# Minibinder variants against an anti-sigma factor antagonist

The target was an anti-sigma factor antagonist from Streptosporangiaceae.

Target sequence: MVPALNVRTWRDDSCTVIKAEGELDMASAPRFRAAIDEVLDPPGRPCLVMDLTEVPFCDSVGLGVLVGTLARVRDARGRLVLVTAPGMITHLLTITNLDRHFETCGSLHEALATFDAAA

Starting binder, the first reference: MSIIEQLKELLEKYRDSPQEAFEEEMEILEQGPDEAEKHARKFYRFFKENFPDVNLKALGELILAFLERQKNQ

Predicted structure:
């Protein structure tokens, strides 16, 4: 059975990358949250990159997961970067006035390079 | 009048009186105990508490679209 959302997680130097593919909605949110919890439950200052370039649909549940993650990362004094393509996620962030709260990049390579430069 | 229809009328009020519309929307959502309405109530409360500069009209439109999607399944 093929899941509606595929989630992959791996380490890249000082950061953890979560890549999601598919629809981020009420049905898939628990799978996405589980991956996020594995990254954020350990103590420390998390460095998290979320590659959402292959997520073509996101509803209010999906948006809630993204902003909830931002709040958790901020509480831990970490850093969250979203990798986004032009599409629904960037549109939702713009119309809700949330885009100014998120650090975004257009590609995973660009996002990872920003951490190397900051080191 | 259905909760969906009440929310549609409320979106027009968000343009002129957004704080009043938000309070009315919370009252409407309290009427619907199923999981979709429960999500909507948590969603609004979370954003008001954590991102006070959020566009409340856009949030209302997102919640309405979510509820309509759940109803039409």
């Amino acid at each position: 059975m093929v899941p509606a959302l595929n989630v992959r997680t791996w380490r890249d130097d000082s950061c953890t990358v979560i890549k999601a593919e598919g629809e981020l909605d009420m049905a898939s949110a628990p799978r996405f949250r589980a991956a996020i919890d594995e990254v954020l439950d350990p103590p420390g200052r998390p460095c998290l990159v979320m590659d959402l370039t292959e997520v073509p649909f996101c509803d209010s549940v999906g948006l809630g997961v993204l902003v909830g993650t931002l709040a958790r990362v901020r509480d831990a004094r970490g850093r969250l970067v979203l990798v986004t393509a032009p599409g629904m996620i960037t549109h939702l962030l713009t119309i809700t006035n949330l885009d100014r709260h998120f650090e975004t990049c257009g590609s995973l390579h660009e996002a990872l390079a920003t951490f190397d430069a900051a080191a | 009048m259905s909760i969906i229809e009440q929310l549609k009328e409320l979106l027009e009020k968000y343009r002129d009186s957004p704080q009043e519309a938000f309070e009315e929307e919370m009252e409407i959502l309290e009427q619907g105990p199923d999981e979709a309405e429960k999500h909507a109530r948590k969603f609004y409360r979370f954003f008001k508490e954590n991102f006070p500069d959020v566009n409340l009209k856009a949030l209302g439109e997102l919640i309405l679209a979510f509820l309509e999607r759940q109803k039409n399944q």

All structures and outcomes below reflect a prediction model's assessment of the interface rather than laboratory measurements.

## 1. L62->R

L62->R was predicted to diminish binding sharply. In helix 4 of the binder, L62 had rested against target L92, whereas the variant could not be placed reliably. This hydrophobic site probably could not accommodate a long, charged side chain.

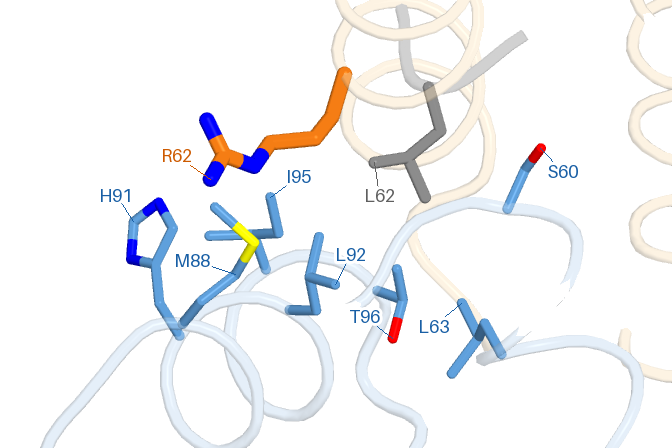
L62->R, with the old side chain gray, the new one orange and target residues, including L63, L92 and I95, blue. Dashes in these pictures mark polar contacts in a single prediction; only those that persist from model to model count as bonds in the text.

## 2. F47->T

With F47->T, the modelled interface improved greatly, and this design became the reference. From helix 3, F47 had contacted target L63, V67 and L98; threonine reached only L98. Elsewhere, binder D53 settled against target H101, and binder L59 against target T96. The smaller side chain may have let neighboring segments sit closer.

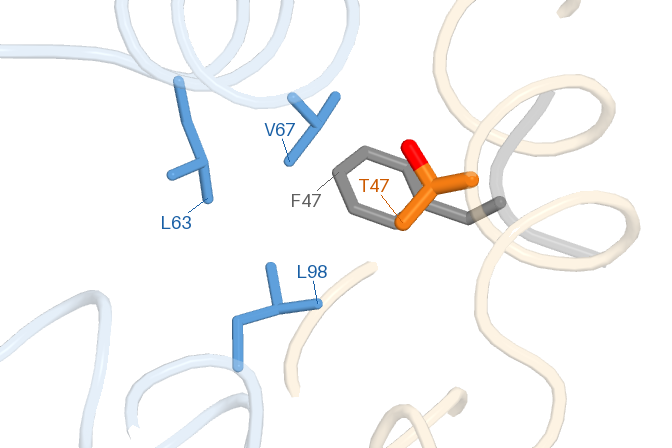
F47->T beside target L63, V67 and L98.

## 3. F43->R and Q70->E

Combining F43->R with Q70->E made binding much less likely, by the model. Arginine hydrogen-bonded to target S60 and touched V61 but gave up the ring's contacts with L63 and G64. Binder H39 and L59 also lost packing, while position 70 still only grazed target M26. Replacing a nonpolar ring with a charge was the likelier cause, although neither change was isolated.

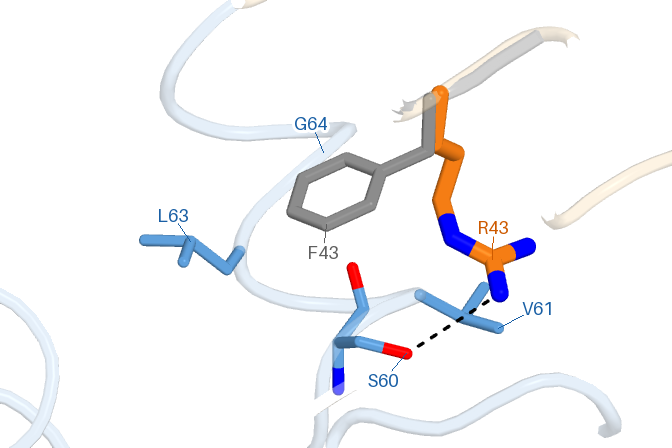
F43->R with target S60, V61, L63 and G64.

## 4. V54->M and R69->K

The modelled interface deteriorated markedly with V54->M and R69->K. Methionine retained valine's contacts with target T96 and L98, although binder T47 and L59 lost theirs. R69 had formed salt bridges with target E23, D25 and D59 and lain against F57; lysine merely brushed D25 and F57. Positive charge alone apparently could not replace arginine's broad guanidinium group.

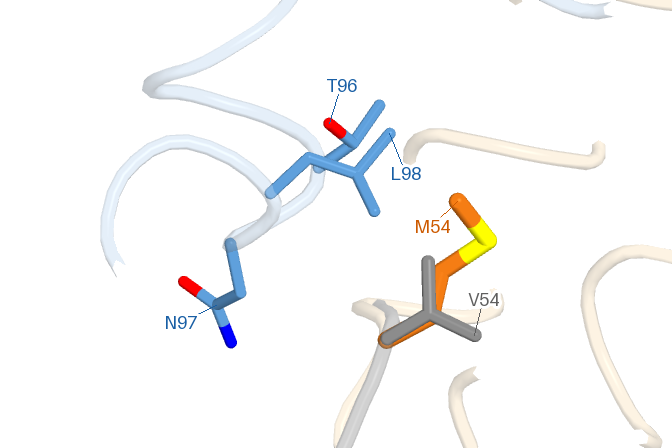
V54->M near target T96, N97 and L98.

## 5. A58->P and L62->P

A58->P with L62->P was predicted to diminish binding severely. Binder A58 had contacted target I95 and T96, and L62 had met target L92; the variant yielded no dependable arrangement. Proline lacks a backbone hydrogen-bond donor, so the pair probably disrupted helix 4.

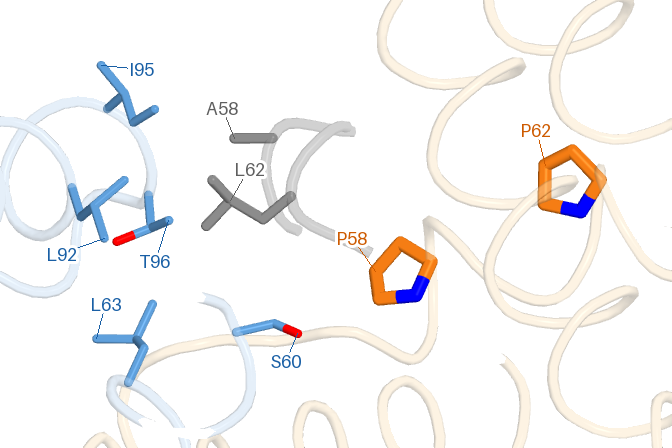
A58->P and L62->P laid onto the earlier design's pose, near target L92, I95 and T96.

## 6. L62->D and F66->I

The design carrying L62->D and F66->I was far less likely to bind, by the model, and its placement was uncertain. Aspartate brought a charge to the position facing target L92, while isoleucine removed the ring that had covered target M26 and V61. Either could have contributed.

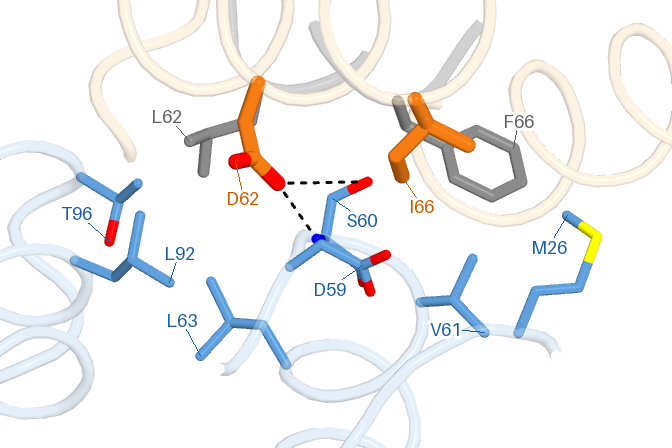
L62->D and F66->I with target residues including M26, V61 and L92.

## 7. V54->L

After V54->L, the modelled interface deteriorated. Leucine kept target L98 but lost T96, and target H101 exchanged its hydrogen bond and packing with binder D53 for contacts with binder P52. The longer, differently branched side chain seemed to shift this binder loop.

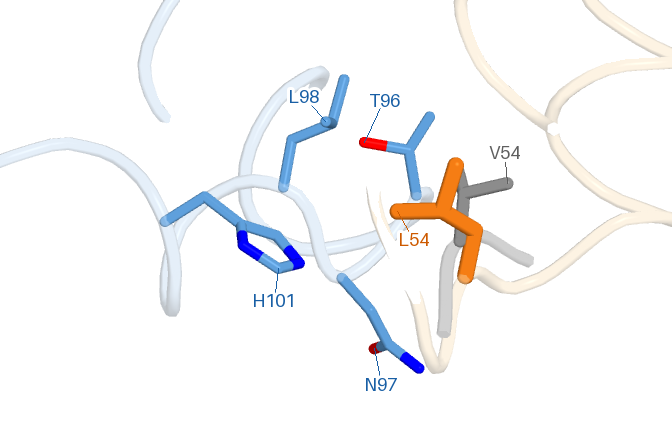
V54->L beside target T96, N97, L98 and H101.

## 8. F51->M and R69->N

Together, F51->M and R69->N diminished predicted binding. Methionine preserved the ring's contacts with target V67, L70, L98 and H101, but the short, neutral asparagine made no lasting contact. The missing salt bridges to target E23, D25 and D59 were the more plausible explanation.

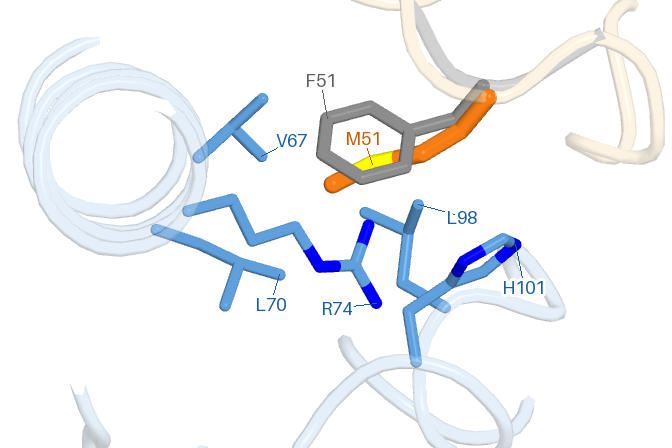
F51->M among target V67, L70, R74, L98 and H101.

## 9. F66->V and R69->M

F66->V and R69->M caused a large deterioration of the modelled interface. Valine touched target D59 instead of M26 and V61, and methionine formed none of arginine's interactions. Helix 4 thus lost both nonpolar packing and charge pairing, and the losses may have added up.

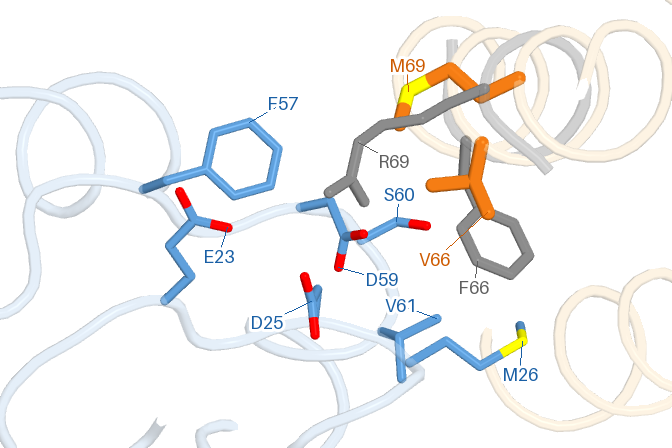
F66->V and R69->M with target residues including E23, D25, M26, D59 and V61.

## 10. F66->Q

By the model, F66->Q made binding less likely. Glutamine contacted target D59 and V61 but no longer reached M26. This single change suggested that the site preferred a large nonpolar ring to a flexible amide.

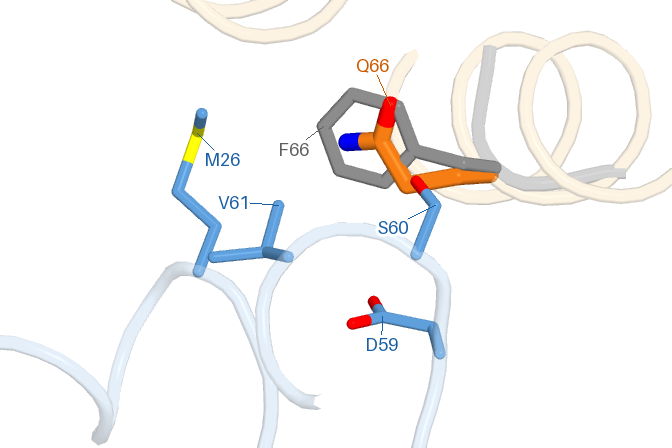
F66->Q near target M26, D59, S60 and V61.

## 11. Y44->F and L62->I

Y44->F with L62->I was predicted to boost binding, and both changes entered the reference. Isoleucine kept target L92 and added S60 and I95, while binder F66 gained target D59 and S60. Position 44 had no persistent target contact in either form. A closer fit of the beta-branched isoleucine was plausible, but an indirect effect of F44 could not be excluded.

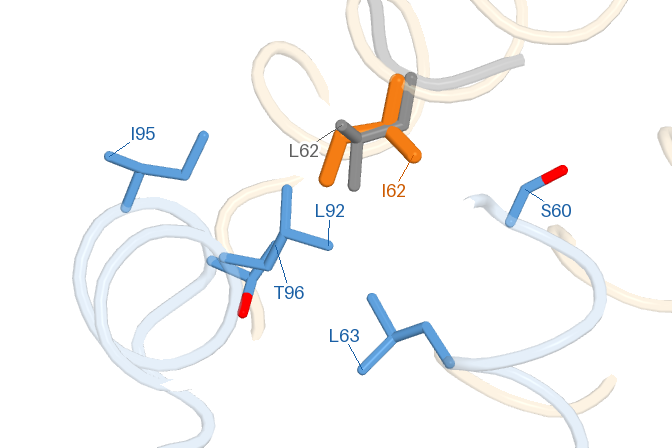
L62->I with target S60, L63, L92, I95 and T96.

## 12. I62->N

The modelled interface deteriorated with I62->N. Asparagine retained target S60 but lost L92 and I95. As with the earlier charged replacements, the result pointed to a preference for a hydrophobic side chain at binder position 62.

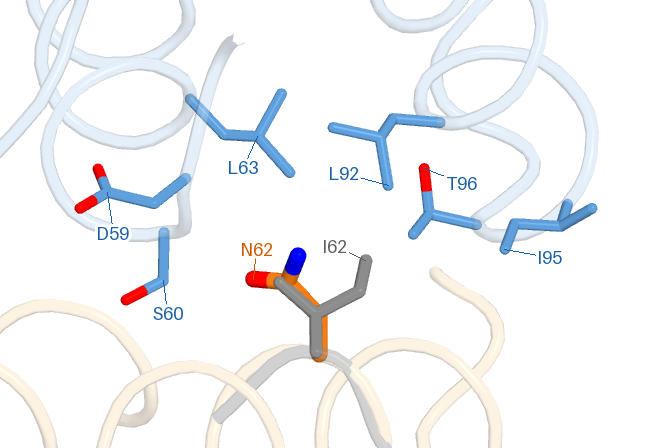
I62->N near target residues including S60, L92 and I95.

## 13. H39->Y and F66->Y

Introducing H39->Y and F66->Y diminished predicted binding. Y39 still touched target V61 but lost histidine's packing against S60 and its hydrogen bonds to both residues. Y66 kept target S60 and V61 but lost M26 and D59. The added hydroxyl at 66 or the larger ring at 39 may have fitted poorly.

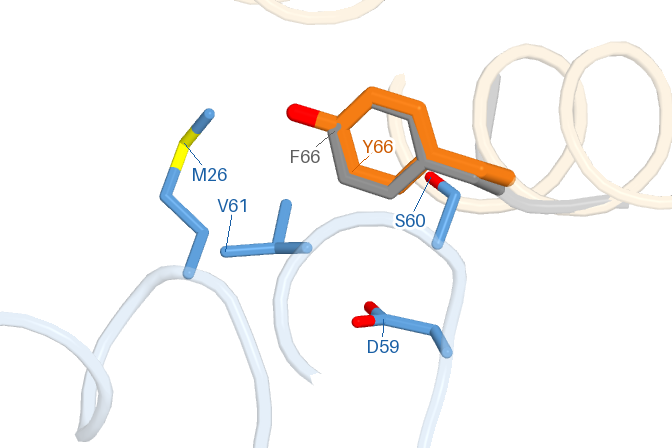
F66->Y beside target M26, D59, S60 and V61.

## 14. E5->D and R15->S

E5->D and R15->S left the modelled interface essentially unchanged and were not carried forward. Neither position, in binder helix 1 and a loop respectively, engaged the target consistently before or after.

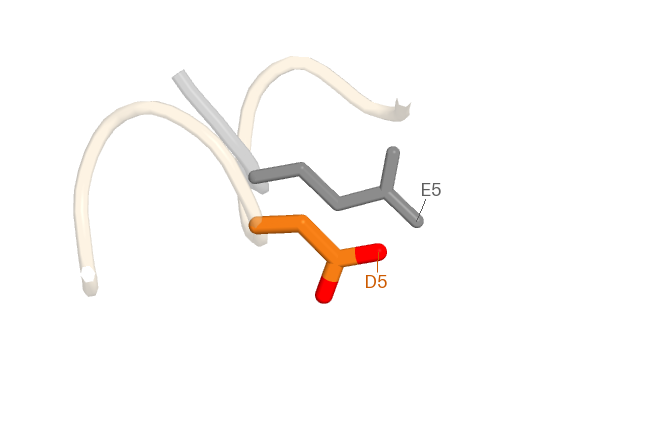
E5->D, with no target residue close enough to draw.

## 15. F43->A

With F43->A, the binder was less likely to bind, by the model. The ring had lain across target S60, L63 and G64, whereas alanine only skimmed S60 and G64. Binder H39 lost its hydrogen bonds but reached target M26, and binder T47 reached target V67. Alanine was probably too small to fill the space over the target's glycine.

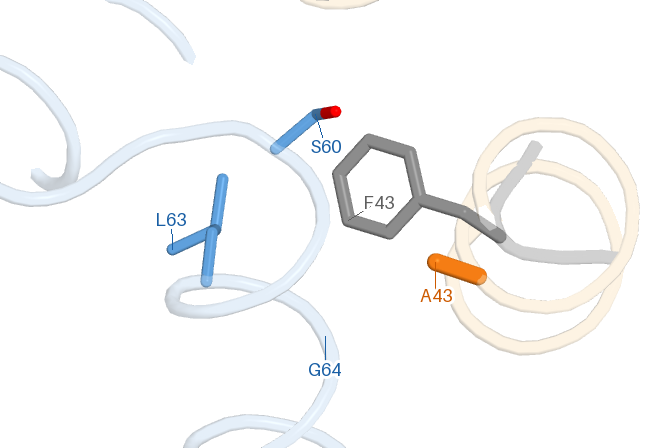
F43->A with target S60, L63 and G64.

## 16. K8->R and E30->L

K8->R and E30->L were predicted to boost binding strongly, giving a new reference. Neither position, in binder helices 1 and 2, held a stable target contact before or after. Binder H39 gained target M26 and lost its hydrogen bonds to S60 and V61. These contacts did not explain the size of the gain, and neither change could be credited alone.

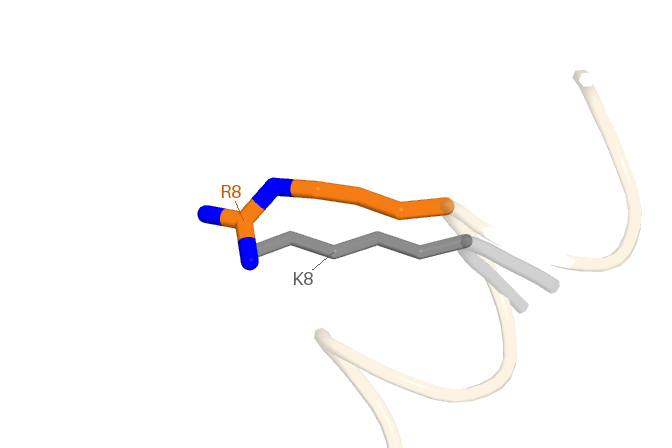
K8->R, with no target residue near enough to show.

## 17. F51->E and A58->F

Predicted binding diminished steeply with F51->E and A58->F, and the model found no reliable placement. Glutamate put a charge where F51 had nestled among target V67, L70, L98 and H101. Phenylalanine may also have crowded target I95 and T96, against which alanine had fitted.

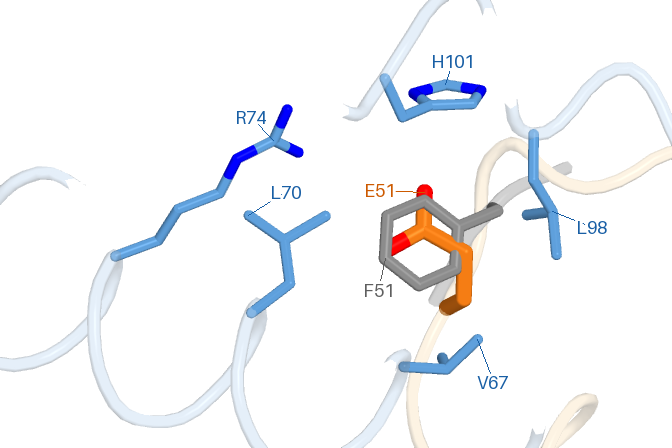
F51->E with target V67, L70, R74, L98 and H101.

## 18. I63->K and Q70->S

Under I63->K and Q70->S, both in binder helix 4, the modelled interface deteriorated greatly. Position 63 remained only marginally in touch with target S60, and position 70 lost its faint contact with target M26. Binder H39, F43 and L59 lost packing against target M26, S60 and T96, respectively. Lysine may have disturbed the binder's own helix packing, since the direct contacts explained little.

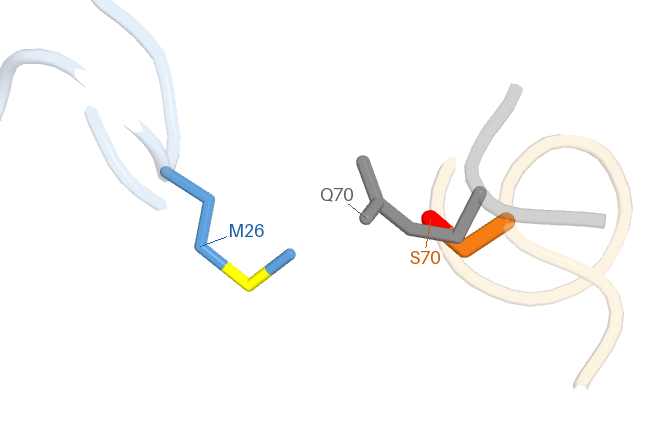
Q70->S near target M26.

## Final design and target preferences

Design 16 ranked best overall, carrying K8->R, E30->L, Y44->F, F47->T and L62->I. Its interface was predicted with confidence, and by the model it was far more likely to bind than the start.

Final sequence: MSIIEQLRELLEKYRDSPQEAFEEEMEILLQGPDEAEKHARKFFRFTKENFPDVNLKALGEIILAFLERQKNQ

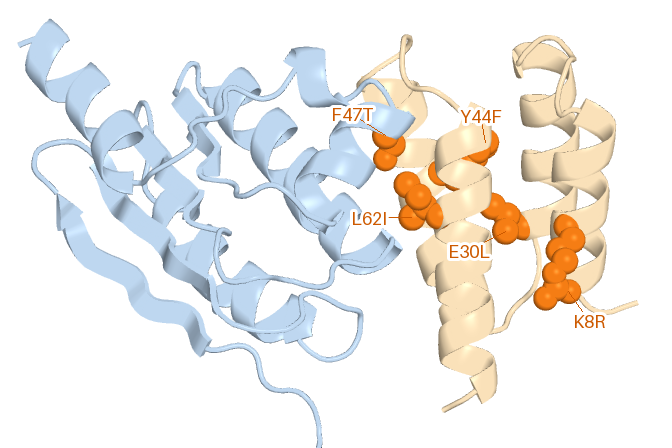
The final complex, with the target pale blue, the binder pale orange and side chains that differ from the start as orange spheres.

The predictions favored a largely hydrophobic binder face: F43 over target L63 and G64, F66 against target M26 and V61, and a bulky nonpolar residue at 51 among target V67, L70 and L98. An aliphatic side chain at 62 suited target L92 and I95, and arginine at 69 suited the acidic patch around target E23 and D25. Smaller residues did better at binder positions 47 (threonine over phenylalanine) and 54 (valine over leucine). Binder F46 added packing, and D53 and N55 added hydrogen bonds, but these were never varied.

The predictions disfavored charged or polar residues at binder position 62 and loss of phenylalanine at 43 or 66. On the evidence of paired changes only, they also argued against replacing R69, placing prolines in helix 4, adding bulk at 58, and introducing charge at 51 or 63.